The target is a recombinase family protein from Paracoccus, possibly a single domain of it.

Target sequence: MTHFVIYTRIGFEDQGQPDLSPAAQMRDIDFLLQNYETEPVVIARHADQFVPEGEALTGIQTALTICRKHFAKLLVARLDRLPVAQLGYAPFFADPSVDLRVAVLPHATKTELSIHARLQAQERAFHARQAAINVETRAAKGRCRAFATETEDAQTADQVTQIVLPMRQRGATLRDIASALNRAGLMTSSGTAWRPAQVSRLLQLMK

Starting binder sequence: DEFSPYSLMFELFRAFYRFLRRRGLRRLSEEFLEAMLELLDEFETEGDDPEAFREGFLAIFRKFYREA

Modelled complex:
């Protein structure tokens, strides 16, 4: 007989992700338990749902206490359901009294799960940095759109920006950019062809 | 642009780590794991040089592949 403590977690950042709902987590967990080699016995179920930043995660703390006391396996649906940002890695991976299982990685060792968790954290950090860069790009695009909407519609401003930014990042000349805009059939607000001077003014506004 | 190198890095890590264990190369598998943990500790804080992280990962993988 193998004893399990089930832990689920959903935070505000997880809303709108159907694979992370408490029901989806339980489906993944039930699939592992139905296929477990020995008879599984669930001795406790604990959850942390929408716990505000800074408040204690009593669900995971209780689950860990029960696992240590009863020599039960800690079972989560997915690795990212462990609150490592709040508690660190040690309670889950360095504590020999905690026997971690992840339902969607049923054959992964605790060592492999440790590496996976750290790689996922690196991926999240990279995506957060990329999202910050994208916000600044969007702000620059919005400043370009504001310039255009004094005299033009917003759809035209988006089309112009989508041509101009990649070409400038490649080091294209103002003349090359003006030519690309004209080949795309885009016009200035006065209905004339783009010239290098107008591209230069546009680029200055996009700073 | 939808490419996620971290998913590939995990699968490469897992495949090679399991290969070493299946071959009975226990000491080599432990050294490989420790090298990966040291790399992760080095880059843990900000996610600000994913190219250097990827290159460090591949350098470790190539080193231990050669030794296997």

Every structure and every verdict on binding here comes from computation, and none from measurement.

Should we prioritize a binder with R to H at position 21 and L to K at position 40?

Result: No, predicted binding falls sharply. The binder's R21, in helix 1, only grazes target T109, while L40, in helix 2, lies against target R118. The candidate cannot be placed reliably. Lysine may be repelled by that arginine, though the edits are not tested separately.

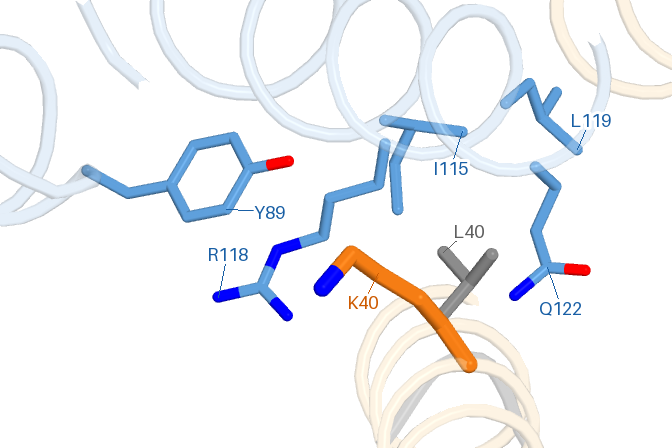
L to K at position 40, overlaid on the earlier pose near target I115, R118, L119 and Q122, with the old side chain gray, the new one orange and target residues blue. Here and below, any dashes link polar atoms that lie close in one sampled model; a bond that most other predictions lack is treated as absent in the text.

How would F to L at position 10, L to F at 40 and F to V at 43 change engagement with the target?

Result: Predicted engagement weakens greatly. In the starting design, helix 1's F10 rests on target H116 and L119, and helix 2's F43 hydrogen-bonds through its backbone to target Q122. With both rings removed and position 40 enlarged, no dependable complex emerges, perhaps because the surfaces no longer match.

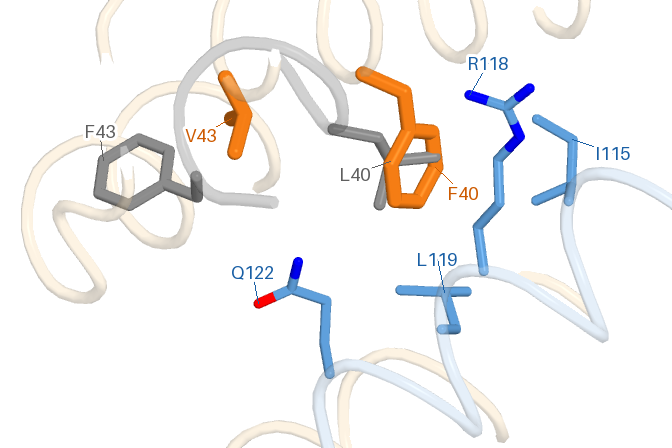
L to F at position 40 and F to V at 43, with target I115, R118, L119 and Q122.

With Y to F at position 17 and L to I at 37, which way does binding move?

Result: Downward, in the prediction. Helix 1's Y17 lies against target T111 and E112, whereas F17 meets H116 in a shifted pose. I37, in helix 2, keeps leucine's contact with target I115. Binder F10 and F13 gain contacts, but S4 loses its hydrogen bond to target E123, and Y6 leaves Q122 and E123. The tyrosine hydroxyl may help set the binder's position.

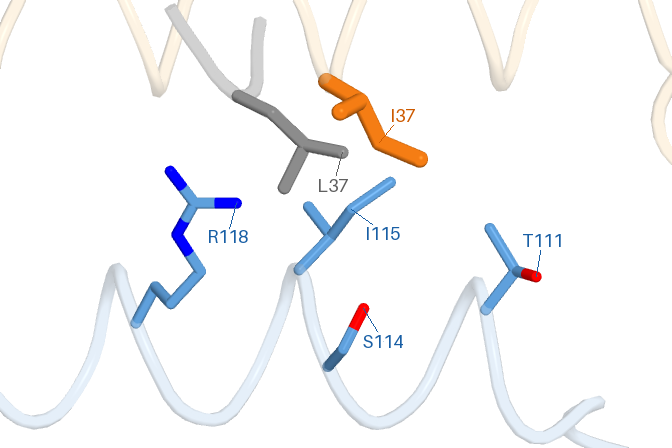
L to I at position 37, with target T111, S114, I115 and R118.

What does E to I at both positions 44 and 46 do to affinity?

Result: It lowers predicted affinity. In helix 2, E44 forms a salt bridge with target R118, and E46 brushes A125. Both isoleucines merely skim Q122. Binder M9 gains contact with target L119, which apparently cannot offset the lost charge pair or the poor helix propensity of beta-branched residues.

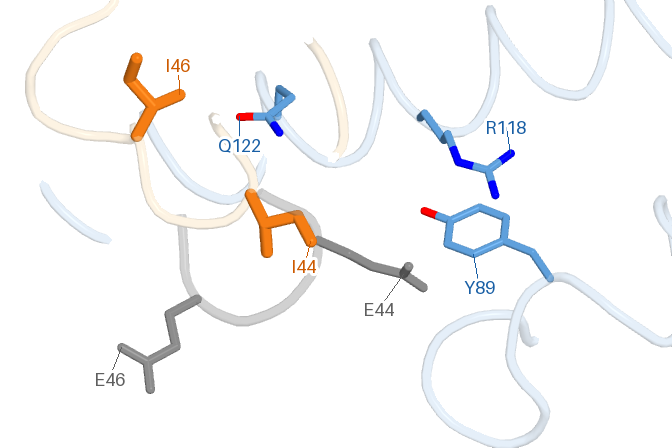
E to I at positions 44 and 46, with target Y89, R118 and Q122.

Do F to L at position 10, R to V at 14 and L to W at 40 tighten or loosen the modelled complex?

Result: They loosen it severely, leaving no trustworthy pose. Valine is much shorter than helix 1's R14, which reaches target E112. Leucine gives up F10's flat face against H116 and L119, and tryptophan may crowd R118. Any of these could be responsible.

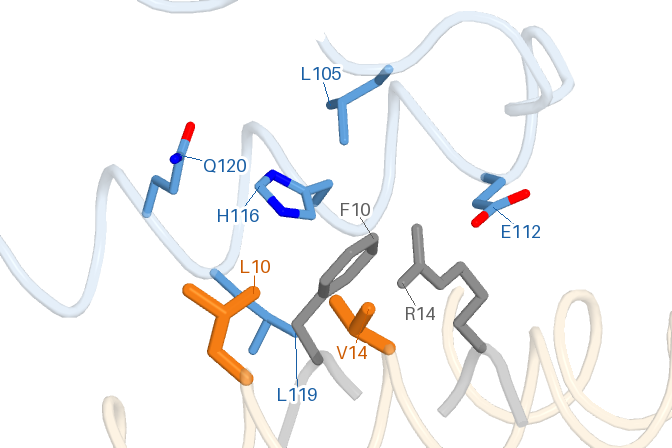
F to L at position 10 and R to V at 14, with target E112, H116, L119 and Q120.

Would F to W at position 43 and F to L at 53 be worth keeping?

Result: No, predicted binding declines. W43 leans on target Q122 but lacks F43's backbone hydrogen bond to it. Helix 3's F53 touches target L119, which the smaller leucine fails to hold. Binder M9 picks up L119, while loop residue D48 loses target R129. These losses plausibly outweigh the gains.

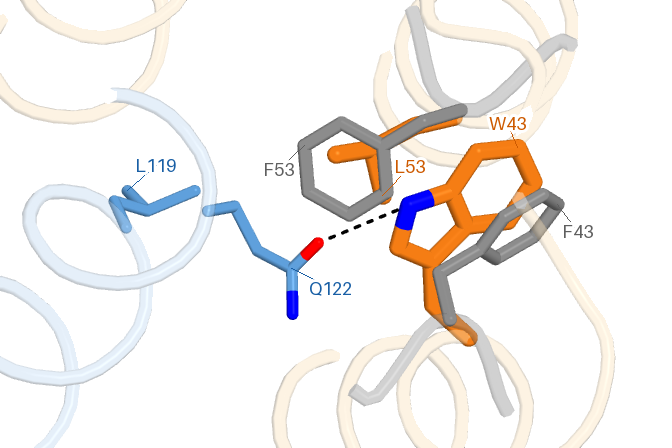
F to L at position 53 and F to W at 43, with target L119 and Q122.

Should Y to R at position 17, E to Y at 46 and G to S at 47 get priority?

Result: No, computed binding drops steeply, and the binder's placement becomes uncertain. Arginine might seem suited to target E112, but it replaces the ring lying against E112 and T111. E46 and the loop's G47 have only glancing contacts, G47 along target Q122 to R129, so losing the ring is a plausible but unisolated cause.

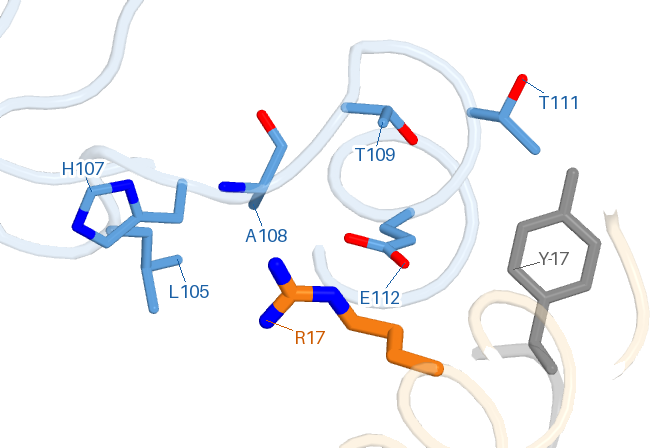
Y to R at position 17, overlaid on the earlier pose near target T109, T111 and E112.

How would Y to M at position 6 and L to F at 37 alter engagement?

Result: Modelled engagement becomes far weaker, with no credible arrangement of the chains. Helix 1's Y6 spans target Q122, E123 and F126, a mixed polar and aromatic patch that flexible methionine may cover poorly. Phenylalanine at 37 may also be too bulky against target I115.

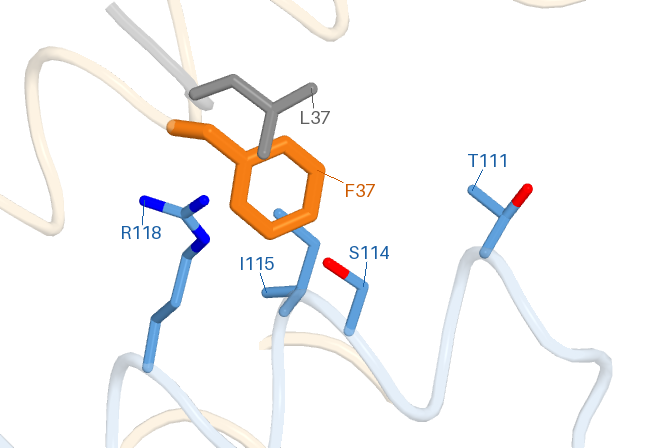
L to F at position 37, overlaid on the earlier pose near target T111, S114, I115 and R118.

In which direction do S to E at position 7, F to S at 43 and G to Q at 47 take binding?

Result: Upward, as predicted binding improves. Helix 1's S7 has no lasting target contact, but the longer E7 hydrogen-bonds to H116. S43 hydrogen-bonds to target Q122, suggesting that a small polar residue suits this spot, and Q47 grazes R129. Binder Y6 gains target L119, although F13 loses E112 and D48 loses R129. All three edits pass into the best design so far.

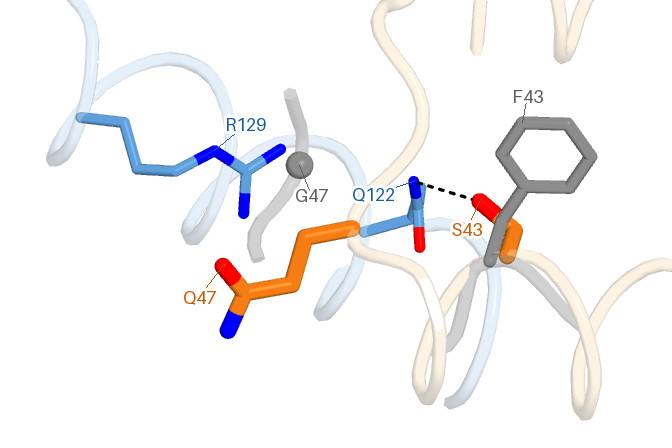
G to Q at position 47 and F to S at 43, with the old binder overlaid on the new pose near target Q122 and R129.

What happens to affinity with L to I at position 37 and F to L at 53?

Result: Predicted affinity rises, and both edits are carried forward. Each residue loosens its own contact: I37 only brushes target S114, I115 and R118, and L53 brushes L119 and Q122. However, binder M9 gains L119, and L40 gains I115 and L119. This nonpolar repacking may outweigh the loss of E7's hydrogen bond and E44's salt bridge. Both edits appeared earlier in losing candidates, so their value seems to depend on context.

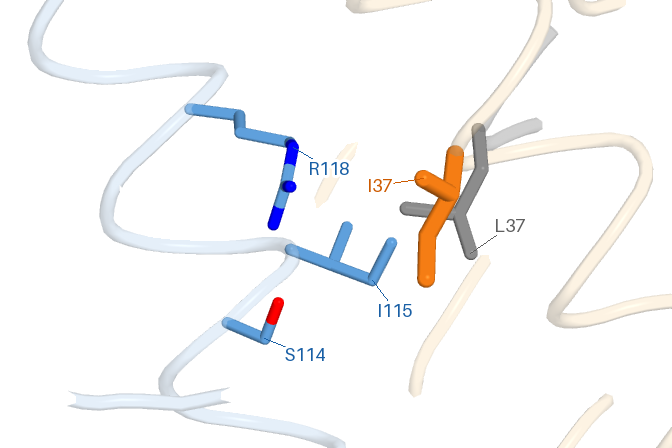
L to I at position 37, with target S114, I115 and R118.

Is the modelled complex tighter or looser with E to L at position 11 and E to A at 44?

Result: Tighter, so both edits join the best design so far. Position 11, in helix 1, makes no persistent target contact either way. E44 at this stage hydrogen-bonds to target Y89 and rests against Q122, and alanine keeps only the latter contact. The contacts do not explain the gain, though leucine and alanine both favor helices.

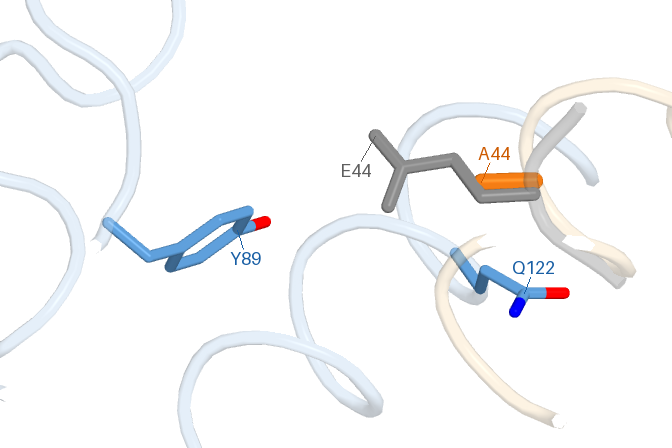
E to A at position 44, with target Y89 and Q122.

If we adopted E to S at position 2, Y to S at 17 and A to E at 59, would they earn their place?

Result: No, binding is expected to decline. Positions 2, in the opening loop, and 59, in helix 3, stay off the interface. Y17 lies against target T111, while serine only just reaches E112. Binder Y6 and F13 gain contacts, yet the missing ring is the likeliest cost.

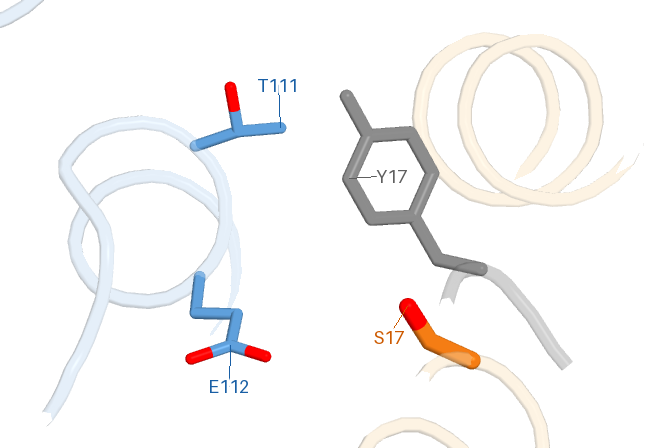
Y to S at position 17, with target T111 and E112.

Should we favor making a binder with F to I at position 10 and D to K at 41?

Result: No, predicted binding falls a long way, and no reliable pose remains. F10 now covers target E112, H116 and L119, a breadth isoleucine probably cannot match. Helix 2's D41 forms a salt bridge with target R118, and lysine puts a like charge there instead.

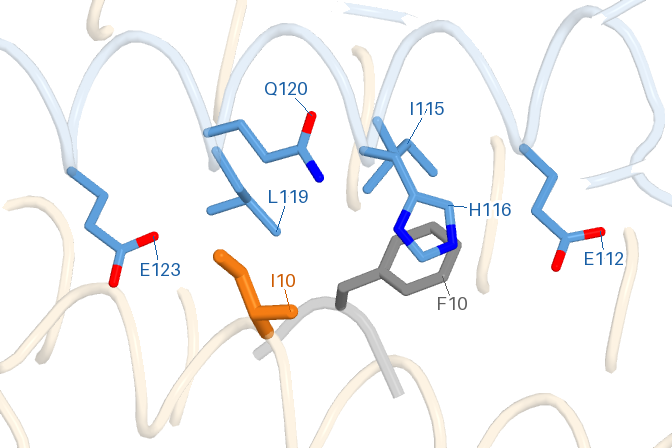
F to I at position 10, with target E112, I115, H116 and L119.

How does engagement respond to R to K at position 18, L to F at 40 and D to L at 41?

Result: It is predicted to weaken drastically, with the complex left ill defined. Helix 1's R18 forms a salt bridge with target E112, and lysine keeps the charge but has less reach. L41 cannot pair with target R118 as aspartate does. L40 sits among target I115, R118 and L119, with its backbone bonded to Q122, and a ring may not fit there.

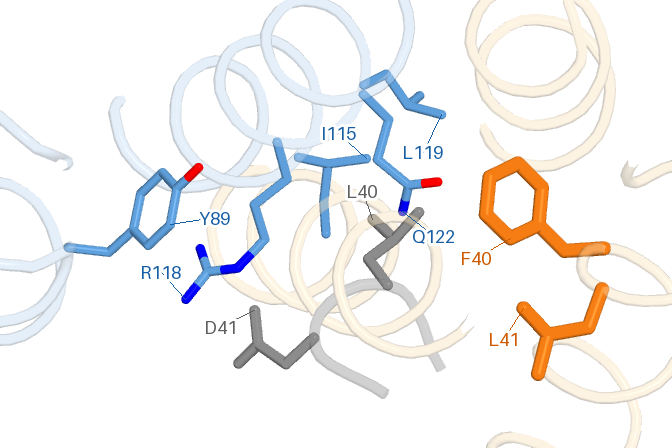
L to F at position 40 and D to L at 41, overlaid on the earlier pose near target I115, R118, L119 and Q122.

Which way does binding go with D to E at position 41 and P to W at 50?

Result: Downward, by the computation. E41 preserves the salt bridge and also lies along target R118, but W50 loses the contact that helix 3's proline makes with target F126. Binder F10 gains I115, while L40's backbone bond and A44's contact with Q122 disappear. Keeping the charge is not enough here, and either edit could disturb the fit.

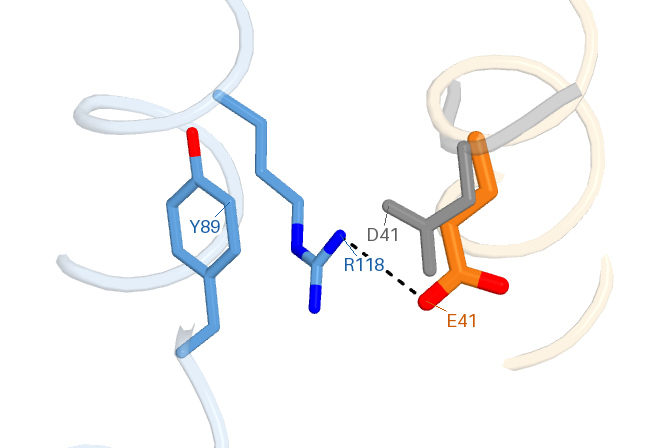
D to E at position 41, with target Y89 and R118.

What do S to K at position 4, R to Y at 14 and S to H at 43 do to affinity?

Result: They lower predicted affinity greatly, and the binder finds no convincing position. The opening loop's S4 hydrogen-bonds to target E123, S43 does so to Q122, and R14 lies against E112. Larger residues may spoil the serines' close bonds, while tyrosine removes a positive charge beside an acid.

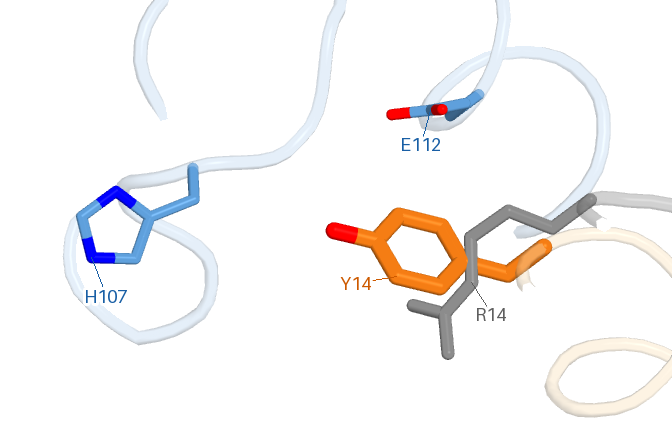
R to Y at position 14, with target H107 and E112.

In the model, do L to A at position 33, M to V at 36 and R to A at 54 tighten or loosen the complex?

Result: They tighten it, and all three are kept. In helix 2, A33 retains only a trace of leucine's contact with target T111 and I115, while V36 settles against I115, which methionine only skims. Position 54, in helix 3, remains off the interface. The pose shifts, and binder F13, Y17 and R18 gain contact with target E112. Trimming helix 2 may let helix 1 seat more closely.

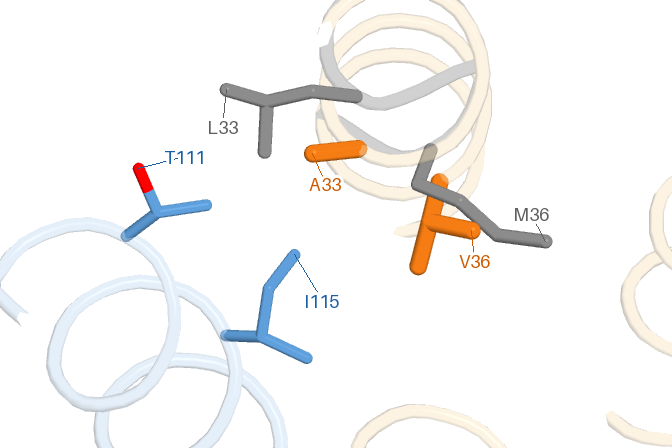
L to A at position 33 and M to V at 36, with target T111 and I115.

Are L to P at position 40 and A to M at 44 worth adopting?

Result: No, predicted binding declines steeply. P40 gives up leucine's contacts with target I115, R118 and L119 and its backbone bond to Q122, which it now only grazes. M44, like alanine, just brushes Q122. As the pose shifts, binder F10 loses L119 and Q47 loses R129. Proline, which disrupts helices, is the likelier cause.

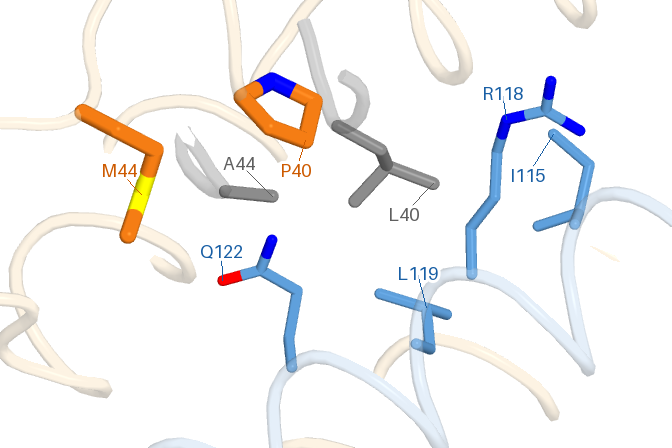
L to P at position 40 and A to M at 44, with target I115, R118, L119 and Q122.

The best design overall carries E7, L11, A33, V36, I37, S43, A44, Q47, L53 and A54. It is predicted to bind far better than the start, with a confidently modelled interface.

Final binder sequence: DEFSPYELMFLLFRAFYRFLRRRGLRRLSEEFAEAVIELLDESATEQDDPEALAEGFLAIFRKFYREA

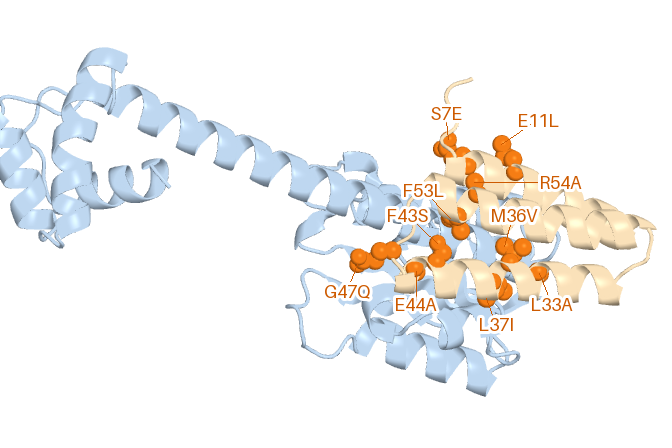
The final complex, with the target pale blue, the binder pale orange and side chains that differ from the start as orange spheres.

So what does this target want? The predictions favor a binder that covers the target helix from T111 to R129, with nonpolar residues at the center and polar partners around it. Binder helix 1 supplies aromatic rings: Y6 against target L119, Q122 and E123, F10 against H116 and L119, F13 against E112 and I115, and Y17 against T111 and E112. M9 adds to the cover of L119. Helix 2 does best with aliphatic V36, I37 and L40 around target I115, and small residues at 33 and 44.

Around these, the favored design sets R14 and R18 beside target E112, and D41 against R118. Its small S4 and S43 hydrogen-bond to E123 and Q122, while Q47 and D48 meet R129 and P50 meets F126.

The predictions argue against replacing the aromatics at 6, 10 and 17, putting a ring, lysine or proline at 40, removing the acid at 41, or adding bulk at 4, 43 and 50. Every candidate combines several edits, so these preferences remain inferences about individual positions.